A loop glycine, exposing bare backbone beside a strip of hydrophobic side chains, marked the binding site on translation initiation factor IF-3 from an uncultured Oscillibacter species. Every structure and outcome described here was computed, and none was measured.

Target sequence, possibly a single domain: MNYGKFRFEQSKREKEARKNQHVVEIKEIRMSPGIDIGDFNTKLKNAQKFIAEGNRVKVSVRFRGREMAHTDIGRTLLKRFAEQCAETAALDKDAKLEGRMMSIFLSPKTGK

Starting 63-residue minibinder: SDDAELAYLEFMLARVREMKARVRRRLARHASEEDEEELDDLDYLEYMLERLIRIFRQARAQQ

Folding the sequences together gives this model.
């Protein structure tokens, strides 16, 4: 028996089974801390569309270089983004900085 | 509240502009690579704050 091939096929089957469990996809939306208002509004509309389709949305601000000294800008941006989605989405996690990326997660609100 | 947040952002912008003025005065007296880098950072912070303020003002205006 080819043990390497067997382990590879078993790993592949496990990945396909997880895929078939109907895991809700997490759509990602990324911004810079200096985002323009037009681009902000476009990304906001995209997030609202994904939420309306039943997806969770990860909204992130990526900091580069000296921007890391001003992460409160990104936190304020993400707070505003979440507020503008609040009619249809719940904030799952507060803004968390991991490396150079600050992220929040938005989930569709469950209707009755 | 939105009013309180916008007031804070405008206060921070004013402080950044004052800090830029101080760094410019130092540079006028003595060349400094560190001061040039600080001014560049403050310029970018100002740029980010101005755009953030516009985003907050957009919701207040309600078109």
């Amino acid at each position: 028996m080819n043990y390497g091939k067997f382990r590879f096929e078993q790993s592949k089957r496990e990945k396909e089974a997880r895929k078939n469990q109907h895991v809700v996809e997490i759509k990602e939306i990324r911004m810079s801390p200096g985002i323009d208002i037009g681009d902000f509004n476009t990304k906001l509309k995209n997030a609202q569309k994904f939420i309306a389709e039943g997806n969770r949305v990860k909204v992130s601000v990526r900091f580069r270089g000296r921007e890391m000294a001003h992460t409160d800008i990104g936190r304020t941006l993400l707070k505003r983004f979440a507020e503008q989605c609040a009619e249809t989405a719940a904030l799952d996690k507060d803004a968390k900085l991991e490396g150079r990326m600050m992220s929040i997660f938005l989930s569709p609100k469950t209707g009755k | 509240s939105d009013d309180a947040e916008l007031a804070y952002l405008e206060f921070m912008l004013a402080r950044v502009r004052e800090m830029k003025a101080r760094v410019r005065r130092r540079l006028a007296r003595h060349a400094s690579e560190e001061d040039e880098e600080e001014l560049d950072d403050l310029d970018y912070l100002e740029y980010m704050l101005e755009r953030l303020i516009r985003i907050f003002r957009q919701a207040r205006a309600q078109q």

The binder's second helix lay along the target's Gly34 loop and its hydrophobic Ile37, Phe40, Ile73 and Leu77, while the first helix reached the target's Lys79 and Arg80. Replacements were made in the binder, and the partners named for them belong to the target. Each mutant was compared with the parent, the best design up to that point.

The first mutant combined Glu5 to Lys with Leu52 to Val. Glu5 had formed a salt bridge with target Lys79, and Leu52 had rested on Ile73, Thr76 and Leu77. The pair was expected to weaken the complex greatly. No reliable binding mode emerged, perhaps because lysine repelled Lys79 and valine fell short of the hydrophobic surface.

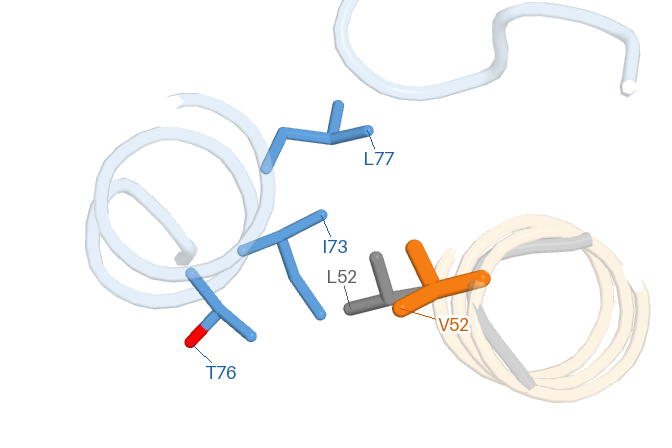
Leu52 to Val, overlaid on the parent's pose near Ile73, Thr76 and Leu77, with the old side chain gray, the new one orange and target residues blue. These views use one predicted model apiece and draw its polar contacts as dashes; the text follows the consensus of the predictions, so the two can differ.

Arg54 to Glu and Ile55 to Leu altered a residue that grazed target Ile37 and one that packed against Ile37 and Phe40. This mutant lost predicted affinity. Glu54 lay against Ile37 and Leu55 kept both partners, but binder Arg51 lost its hydrogen bond to the Gly34 backbone. Leucine's different branching may have altered the fit.

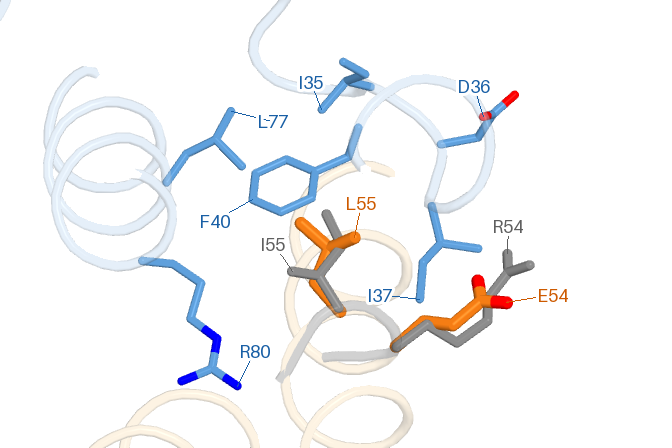
Ile55 to Leu and Arg54 to Glu near target Ile37 and Phe40.

Glu37 to Ile, Phe56 to Trp, Gln58 to Trp and Ala59 to Lys came together. Glu37 had made a backbone hydrogen bond with target Arg66, Phe56 had contacted Thr76 and Arg80, Gln58 had engaged Ile37 and Asn41, and Ala59 had brushed Arg80 and Gln84. With these replacements, affinity was predicted to fall sharply. The binder found no dependable placement, possibly because the tryptophans crowded the interface.

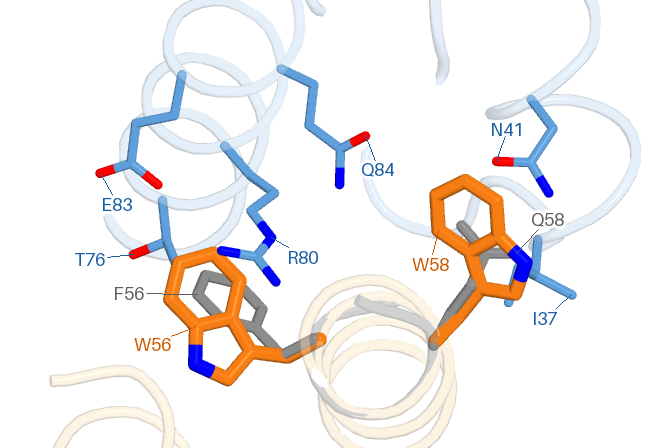
Phe56 to Trp and Gln58 to Trp, overlaid on the parent's pose near target Ile37, Asn41, Thr76 and Arg80.

Tyr44 to His, Tyr47 to Arg and Phe56 to His changed aromatics that had, respectively, hydrogen-bonded to target Glu67, skimmed Gly34, and covered Thr76 and Arg80. After these replacements, the modelled binder held about as tightly as before, and the parent was kept. His44 hydrogen-bonded to Arg66 and Glu67, His56 did so to Arg80, and Arg47 found no lasting partner. These polar margins apparently tolerated smaller rings.

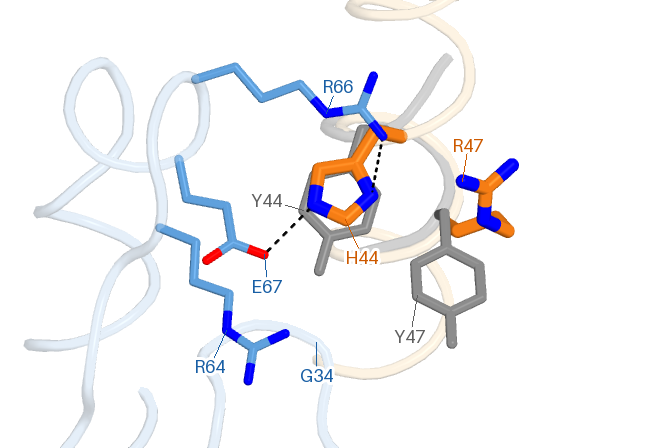
Tyr44 to His and Tyr47 to Arg near target Gly34, Arg66 and Glu67.

Glu37 to Trp and Phe56 to Glu replaced residues that had met target Arg66 and the Thr76 and Arg80 pair, respectively. The complex was expected to be much weaker. No credible arrangement was obtained. Glutamate might have paired with Arg80, but charge alone may not have substituted for nonpolar contact.

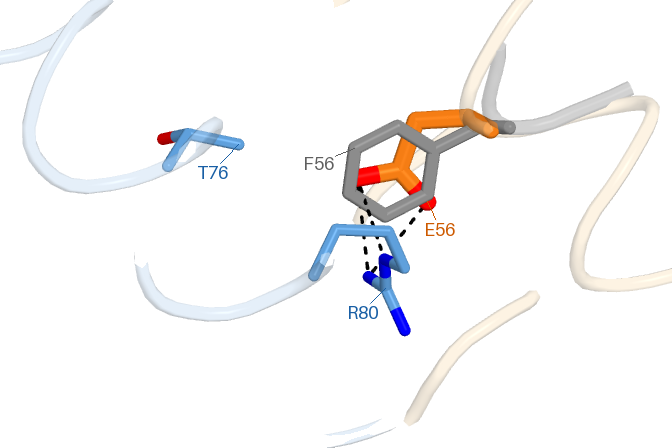
Phe56 to Glu near target Thr76 and Arg80.

Glu37 to Arg accompanied Leu45 to Ile and Leu52 to Arg. Glu37 had bonded to target Arg66, Leu45 had touched His70 and Ile73, and Leu52 had covered Ile73, Thr76 and Leu77. The mutant lost much of its predicted affinity. Its placement was uncertain, plausibly because Arg52 brought a charge onto hydrophobic surface.

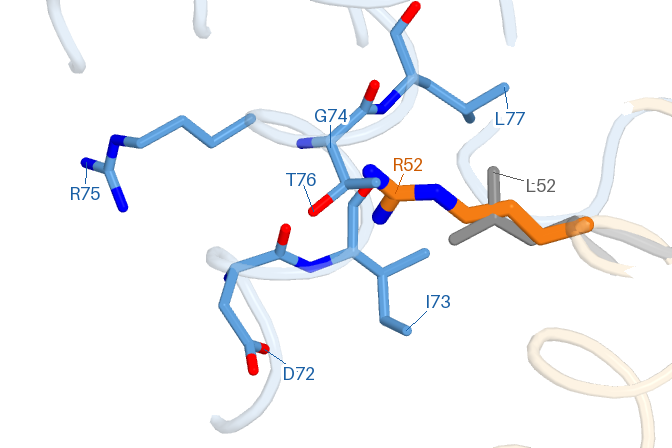
Leu52 to Arg, overlaid on the parent's pose near target Ile73, Thr76 and Leu77.

Met48 to Gly, Arg54 to Leu and Ile55 to Thr affected methionine's packing on target Pro33, His70 and Ile73, arginine's light touch on Ile37, and isoleucine's packing on Ile37 and Phe40. With this combination, computed affinity dropped steeply. No trustworthy complex formed. Glycine probably left a cavity and loosened the helix, while threonine offered less hydrophobic surface.

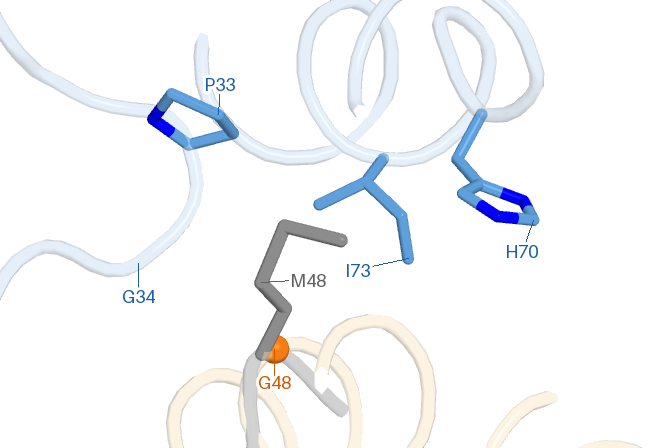
Met48 to Gly, overlaid on the parent's pose near target Pro33, His70 and Ile73.

Glu37 to Arg was next paired with Arg51 to Asn. Glu37 had bonded to target Arg66, while Arg51 had hydrogen-bonded to the Gly34 backbone and leaned on Asp36. After both replacements, the binder was predicted to bind more tightly, and this mutant became the parent. Asn51 kept those contacts and added Ile35, suggesting that a short amide nestled better against the loop. Arg37 only grazed Arg66, which gained a salt bridge with binder Asp41. Neither replacement could be credited alone.

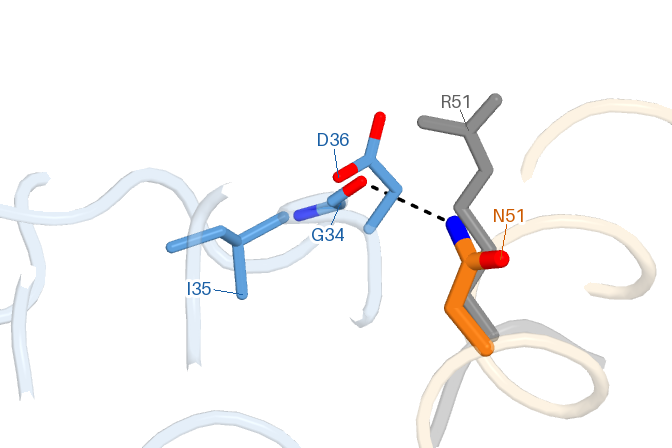
Arg51 to Asn near target Gly34, Ile35 and Asp36.

Arg37 to Lys, Tyr47 to Asn and Ile55 to Leu changed residues that had grazed target Arg66, lain against Gly34, and packed on Ile37 and Phe40, respectively. They were expected to weaken the complex markedly. Lys37 had no steady partner, Asn47 scarcely reached Gly34, and binder Phe56 lost its backbone hydrogen bond with Arg80. Leu55 again kept its partners, so the contacts only partly explained the decline.

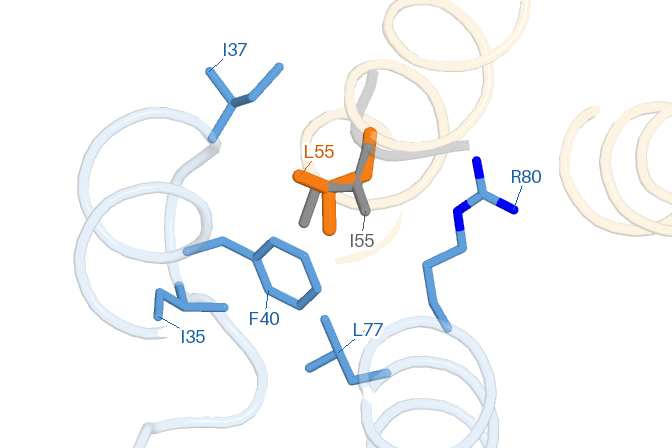
Ile55 to Leu near target Ile37 and Phe40.

Arg54 to Gln and Ile55 to Asn altered the neighbours that had skimmed target Ile37 and rested on Ile37 and Phe40. This mutant suffered a large loss of predicted affinity. Both new residues touched Ile37, and Asn55 also met Phe40 and hydrogen-bonded to Arg80, while binder Phe56 lost its own bond there. The new bonding probably could not repay placing an amide against hydrophobic side chains.

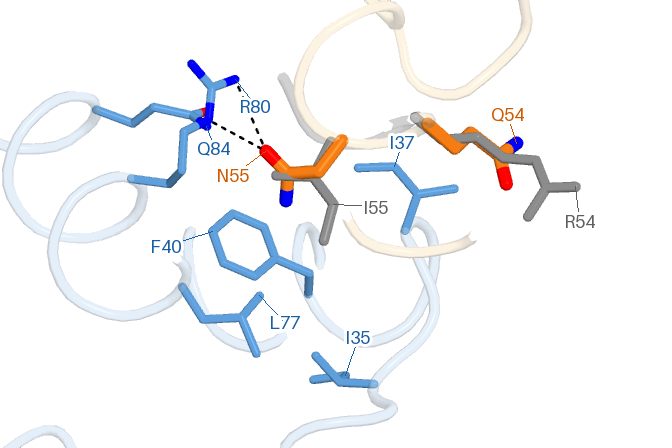
Ile55 to Asn and Arg54 to Gln near target Ile37, Phe40 and Arg80.

Glu5 to Gly, Met48 to Gln and Leu49 to Pro were combined. Glu5 had paired with target Lys79, Met48 had spanned Pro33, Gly34, His70 and Ile73, and Leu49 had touched Ile73. With these replacements, affinity was predicted to decrease greatly. No stable placement was found. Proline likely disrupted the helix, and glutamine made a nonpolar contact polar.

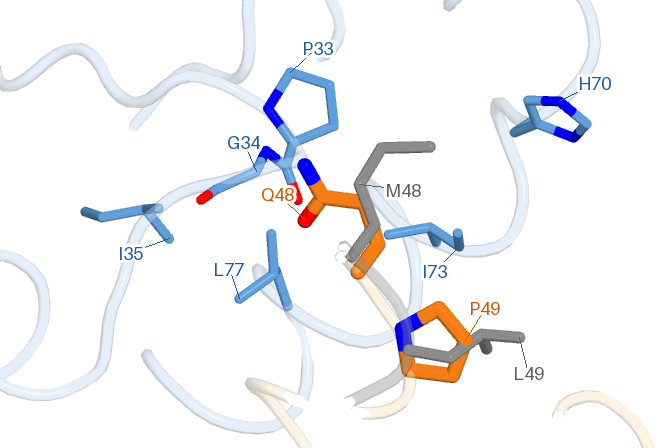
Met48 to Gln and Leu49 to Pro, overlaid on the parent's pose near target Pro33, His70 and Ile73.

Asp40 to Glu and Asn51 to Phe replaced a marginal contact with target Arg66 and the amide lying against Gly34, Ile35 and Asp36. Afterwards, the binder was expected to bind far more loosely. Its position could not be established. A phenyl ring cannot donate a hydrogen bond to Gly34 and may have crowded the loop.

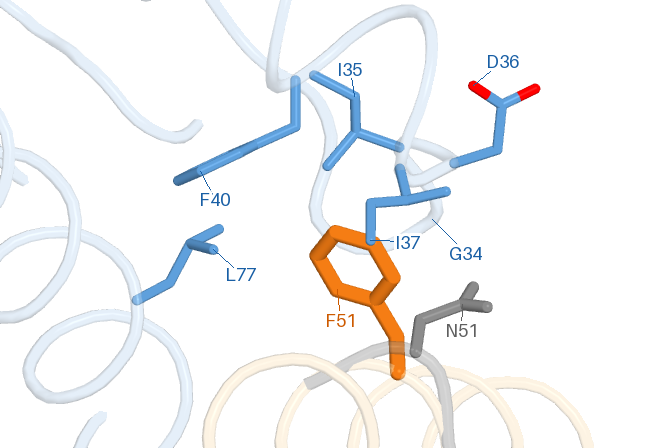
Asn51 to Phe near target Gly34, Ile35 and Asp36.

Leu52 to Asn, Phe56 to Ser and Ala59 to Ser changed residues that had covered target Ile73, Thr76 and Leu77, contacted Thr76 and Arg80, and brushed Arg80 and Gln84, respectively. They were predicted to weaken the complex severely. The binder shifted and none of the new residues held a contact, consistent with the loss of a hydrophobic anchor.

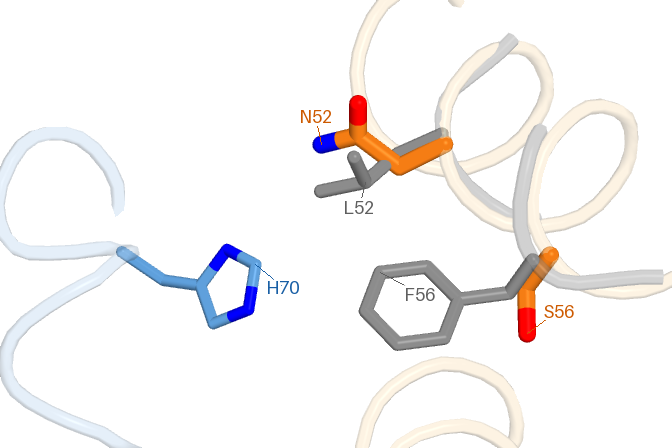
Leu52 to Asn and Phe56 to Ser, with the parent overlaid on the mutant's pose and target His70 drawn.

Tyr8 to Phe, Arg37 to Tyr, Asn51 to Ala and Gln62 to Asn came together. Tyr8 had no regular partner, Arg37 and Gln62 had grazed target Arg66 and Gln84, and Asn51 had bonded to Gly34. This mutant had far lower computed affinity. Ala51 hardly touched the loop, a likely cause, and a new hydrogen bond from binder Tyr47 to Gly34 evidently did not compensate.

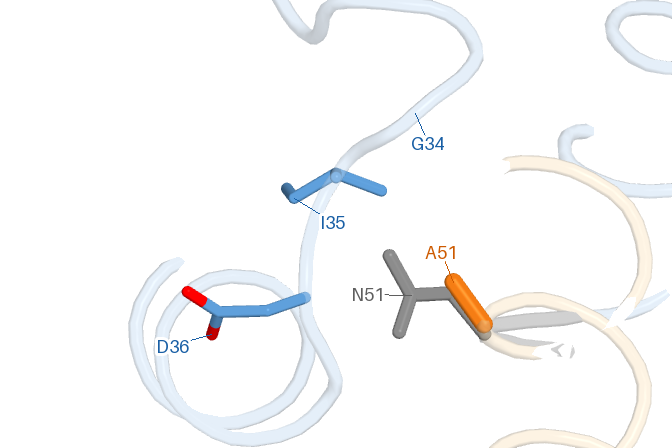
Asn51 to Ala near target Gly34, Ile35 and Asp36.

Glu5 to Pro, Leu52 to Lys and Ile55 to Phe affected the salt bridge to target Lys79 and the packing from Ile73, Thr76 and Leu77 across to Ile37 and Phe40. With these replacements, predicted affinity fell heavily. No convincing complex resulted. A buried charge, an oversized ring and a helical proline could each have contributed.

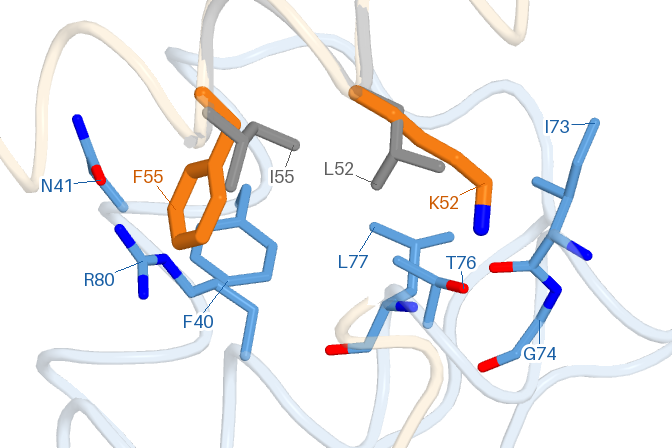
Ile55 to Phe and Leu52 to Lys, overlaid on the parent's pose near target Phe40, Ile73 and Leu77.

Leu49 to Met and Ile55 to Ala changed residues lying on target Ile73 and on Ile37 and Phe40, respectively. After this pair, modelled binding was much looser. The binder had no well-defined position, probably because alanine could not fill isoleucine's space.

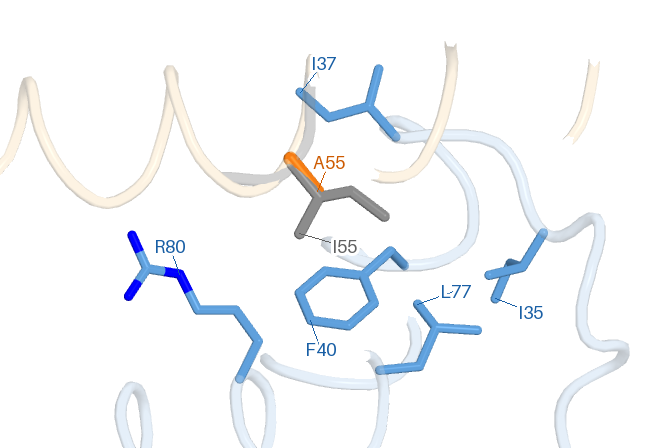
Ile55 to Ala, overlaid on the parent's pose near target Ile37 and Phe40.

Asp2 to Thr, Met12 to Glu, Tyr44 to His and Arg54 to Ala were combined. Asp2 had paired with target Arg80 but lay near the like-charged Glu83, Met12 had no steady contact, Tyr44 had bonded to Glu67, and Arg54 had skimmed Ile37. The set was expected to strengthen the complex and became the parent. Thr2 hydrogen-bonded to Arg80, His44 kept the Glu67 bond and met Arg66, and Ala54 settled against Ile37, while Glu12 made no contact. Relieved repulsion and closer packing may both have helped.

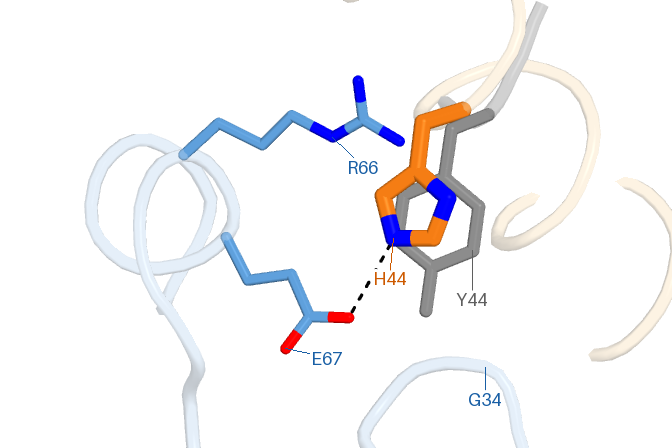
Tyr44 to His near target Arg66 and Glu67.

Glu18 to Arg, Tyr47 to Phe, Phe56 to Val and Gln58 to His followed. Glu18 had no partner, Tyr47 had lain on target Gly34, Phe56 on Thr76 and Arg80, and Gln58 on Ile37 with a hydrogen bond to Asn41. The mutant roughly kept its predicted affinity and was not carried forward. Phe47, Val56 and His58 still packed on Gly34, Arg80 and Ile37, respectively, suggesting that the lost Thr76 and Asn41 contacts were dispensable here.

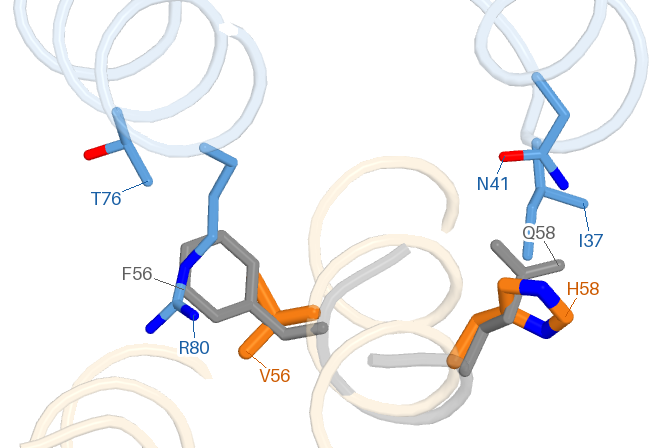
Gln58 to His and Phe56 to Val near target Ile37, Asn41, Thr76 and Arg80.

Thr2 to Leu, Asp40 to Gly and Phe56 to His were made together. Thr2 had hydrogen-bonded to target Arg80, Asp40 had by then formed a salt bridge with Arg66, and Phe56 had covered Thr76 and Arg80. With these replacements, affinity was predicted to increase, and the mutant became the parent. Leu2 and His56 both packed against Arg80, Gly40 made no contact, and binder Glu5 lost its bridge to Lys79 but paired with Arg80. Enclosing that arginine may have outweighed the lost salt bridges.

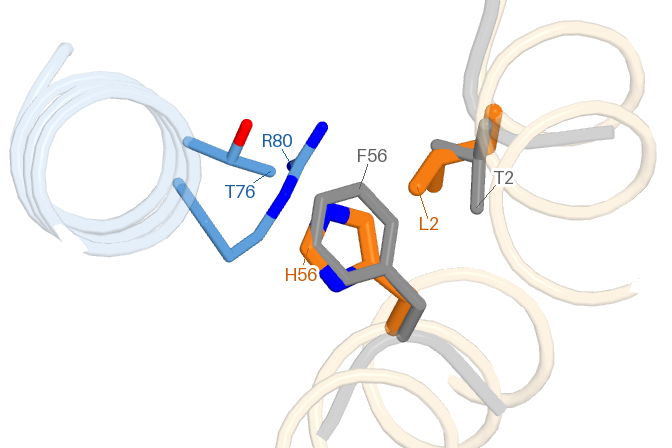
Phe56 to His and Thr2 to Leu near target Thr76 and Arg80.

This mutant was the best overall, with a confidently modelled interface and far stronger predicted binding than the starting design. It carried Leu2, Glu12, Arg37, Gly40, His44, Asn51, Ala54 and His56.

Final sequence: SLDAELAYLEFELARVREMKARVRRRLARHASEEDERELGDLDHLEYMLENLIAIHRQARAQQ

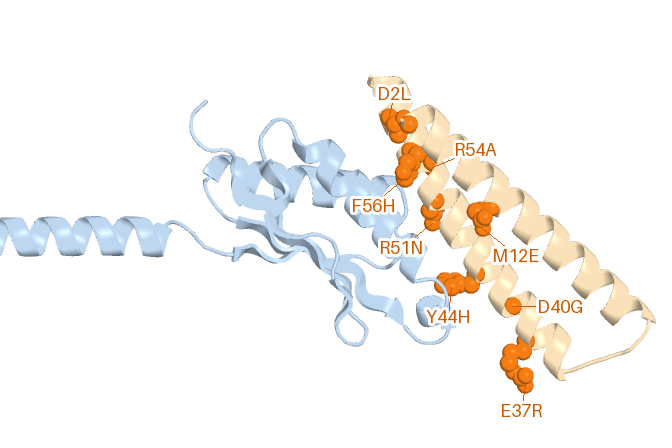
The final complex, with the target pale blue, the binder pale orange and side chains differing from the start as orange spheres.

Although replacements were never tested singly, the predictions favored a helix with a preserved hydrophobic core: Met48 against target Pro33, His70 and Ile73, Leu49 against Ile73, Leu52 against Ile73, Thr76 and Leu77, and Ile55 against Ile37 and Phe40. Every mutant that altered these positions fared worse, even with leucine for isoleucine. Around the core, they favored a short hydrogen-bonding amide at binder position 51 for the Gly34 backbone, an acid at 41 for Arg66, and a hydrogen-bonding ring at 44 for Glu67. Target Arg80 was best served by binder Leu2 and His56 packing against it and Glu5 supplying a countercharge, though position 56 also tolerated phenylalanine or valine. The predictions disfavored charged, polar, shortened or oversized core residues, proline within the helices, and side chains at position 51 unable to hydrogen-bond to the loop.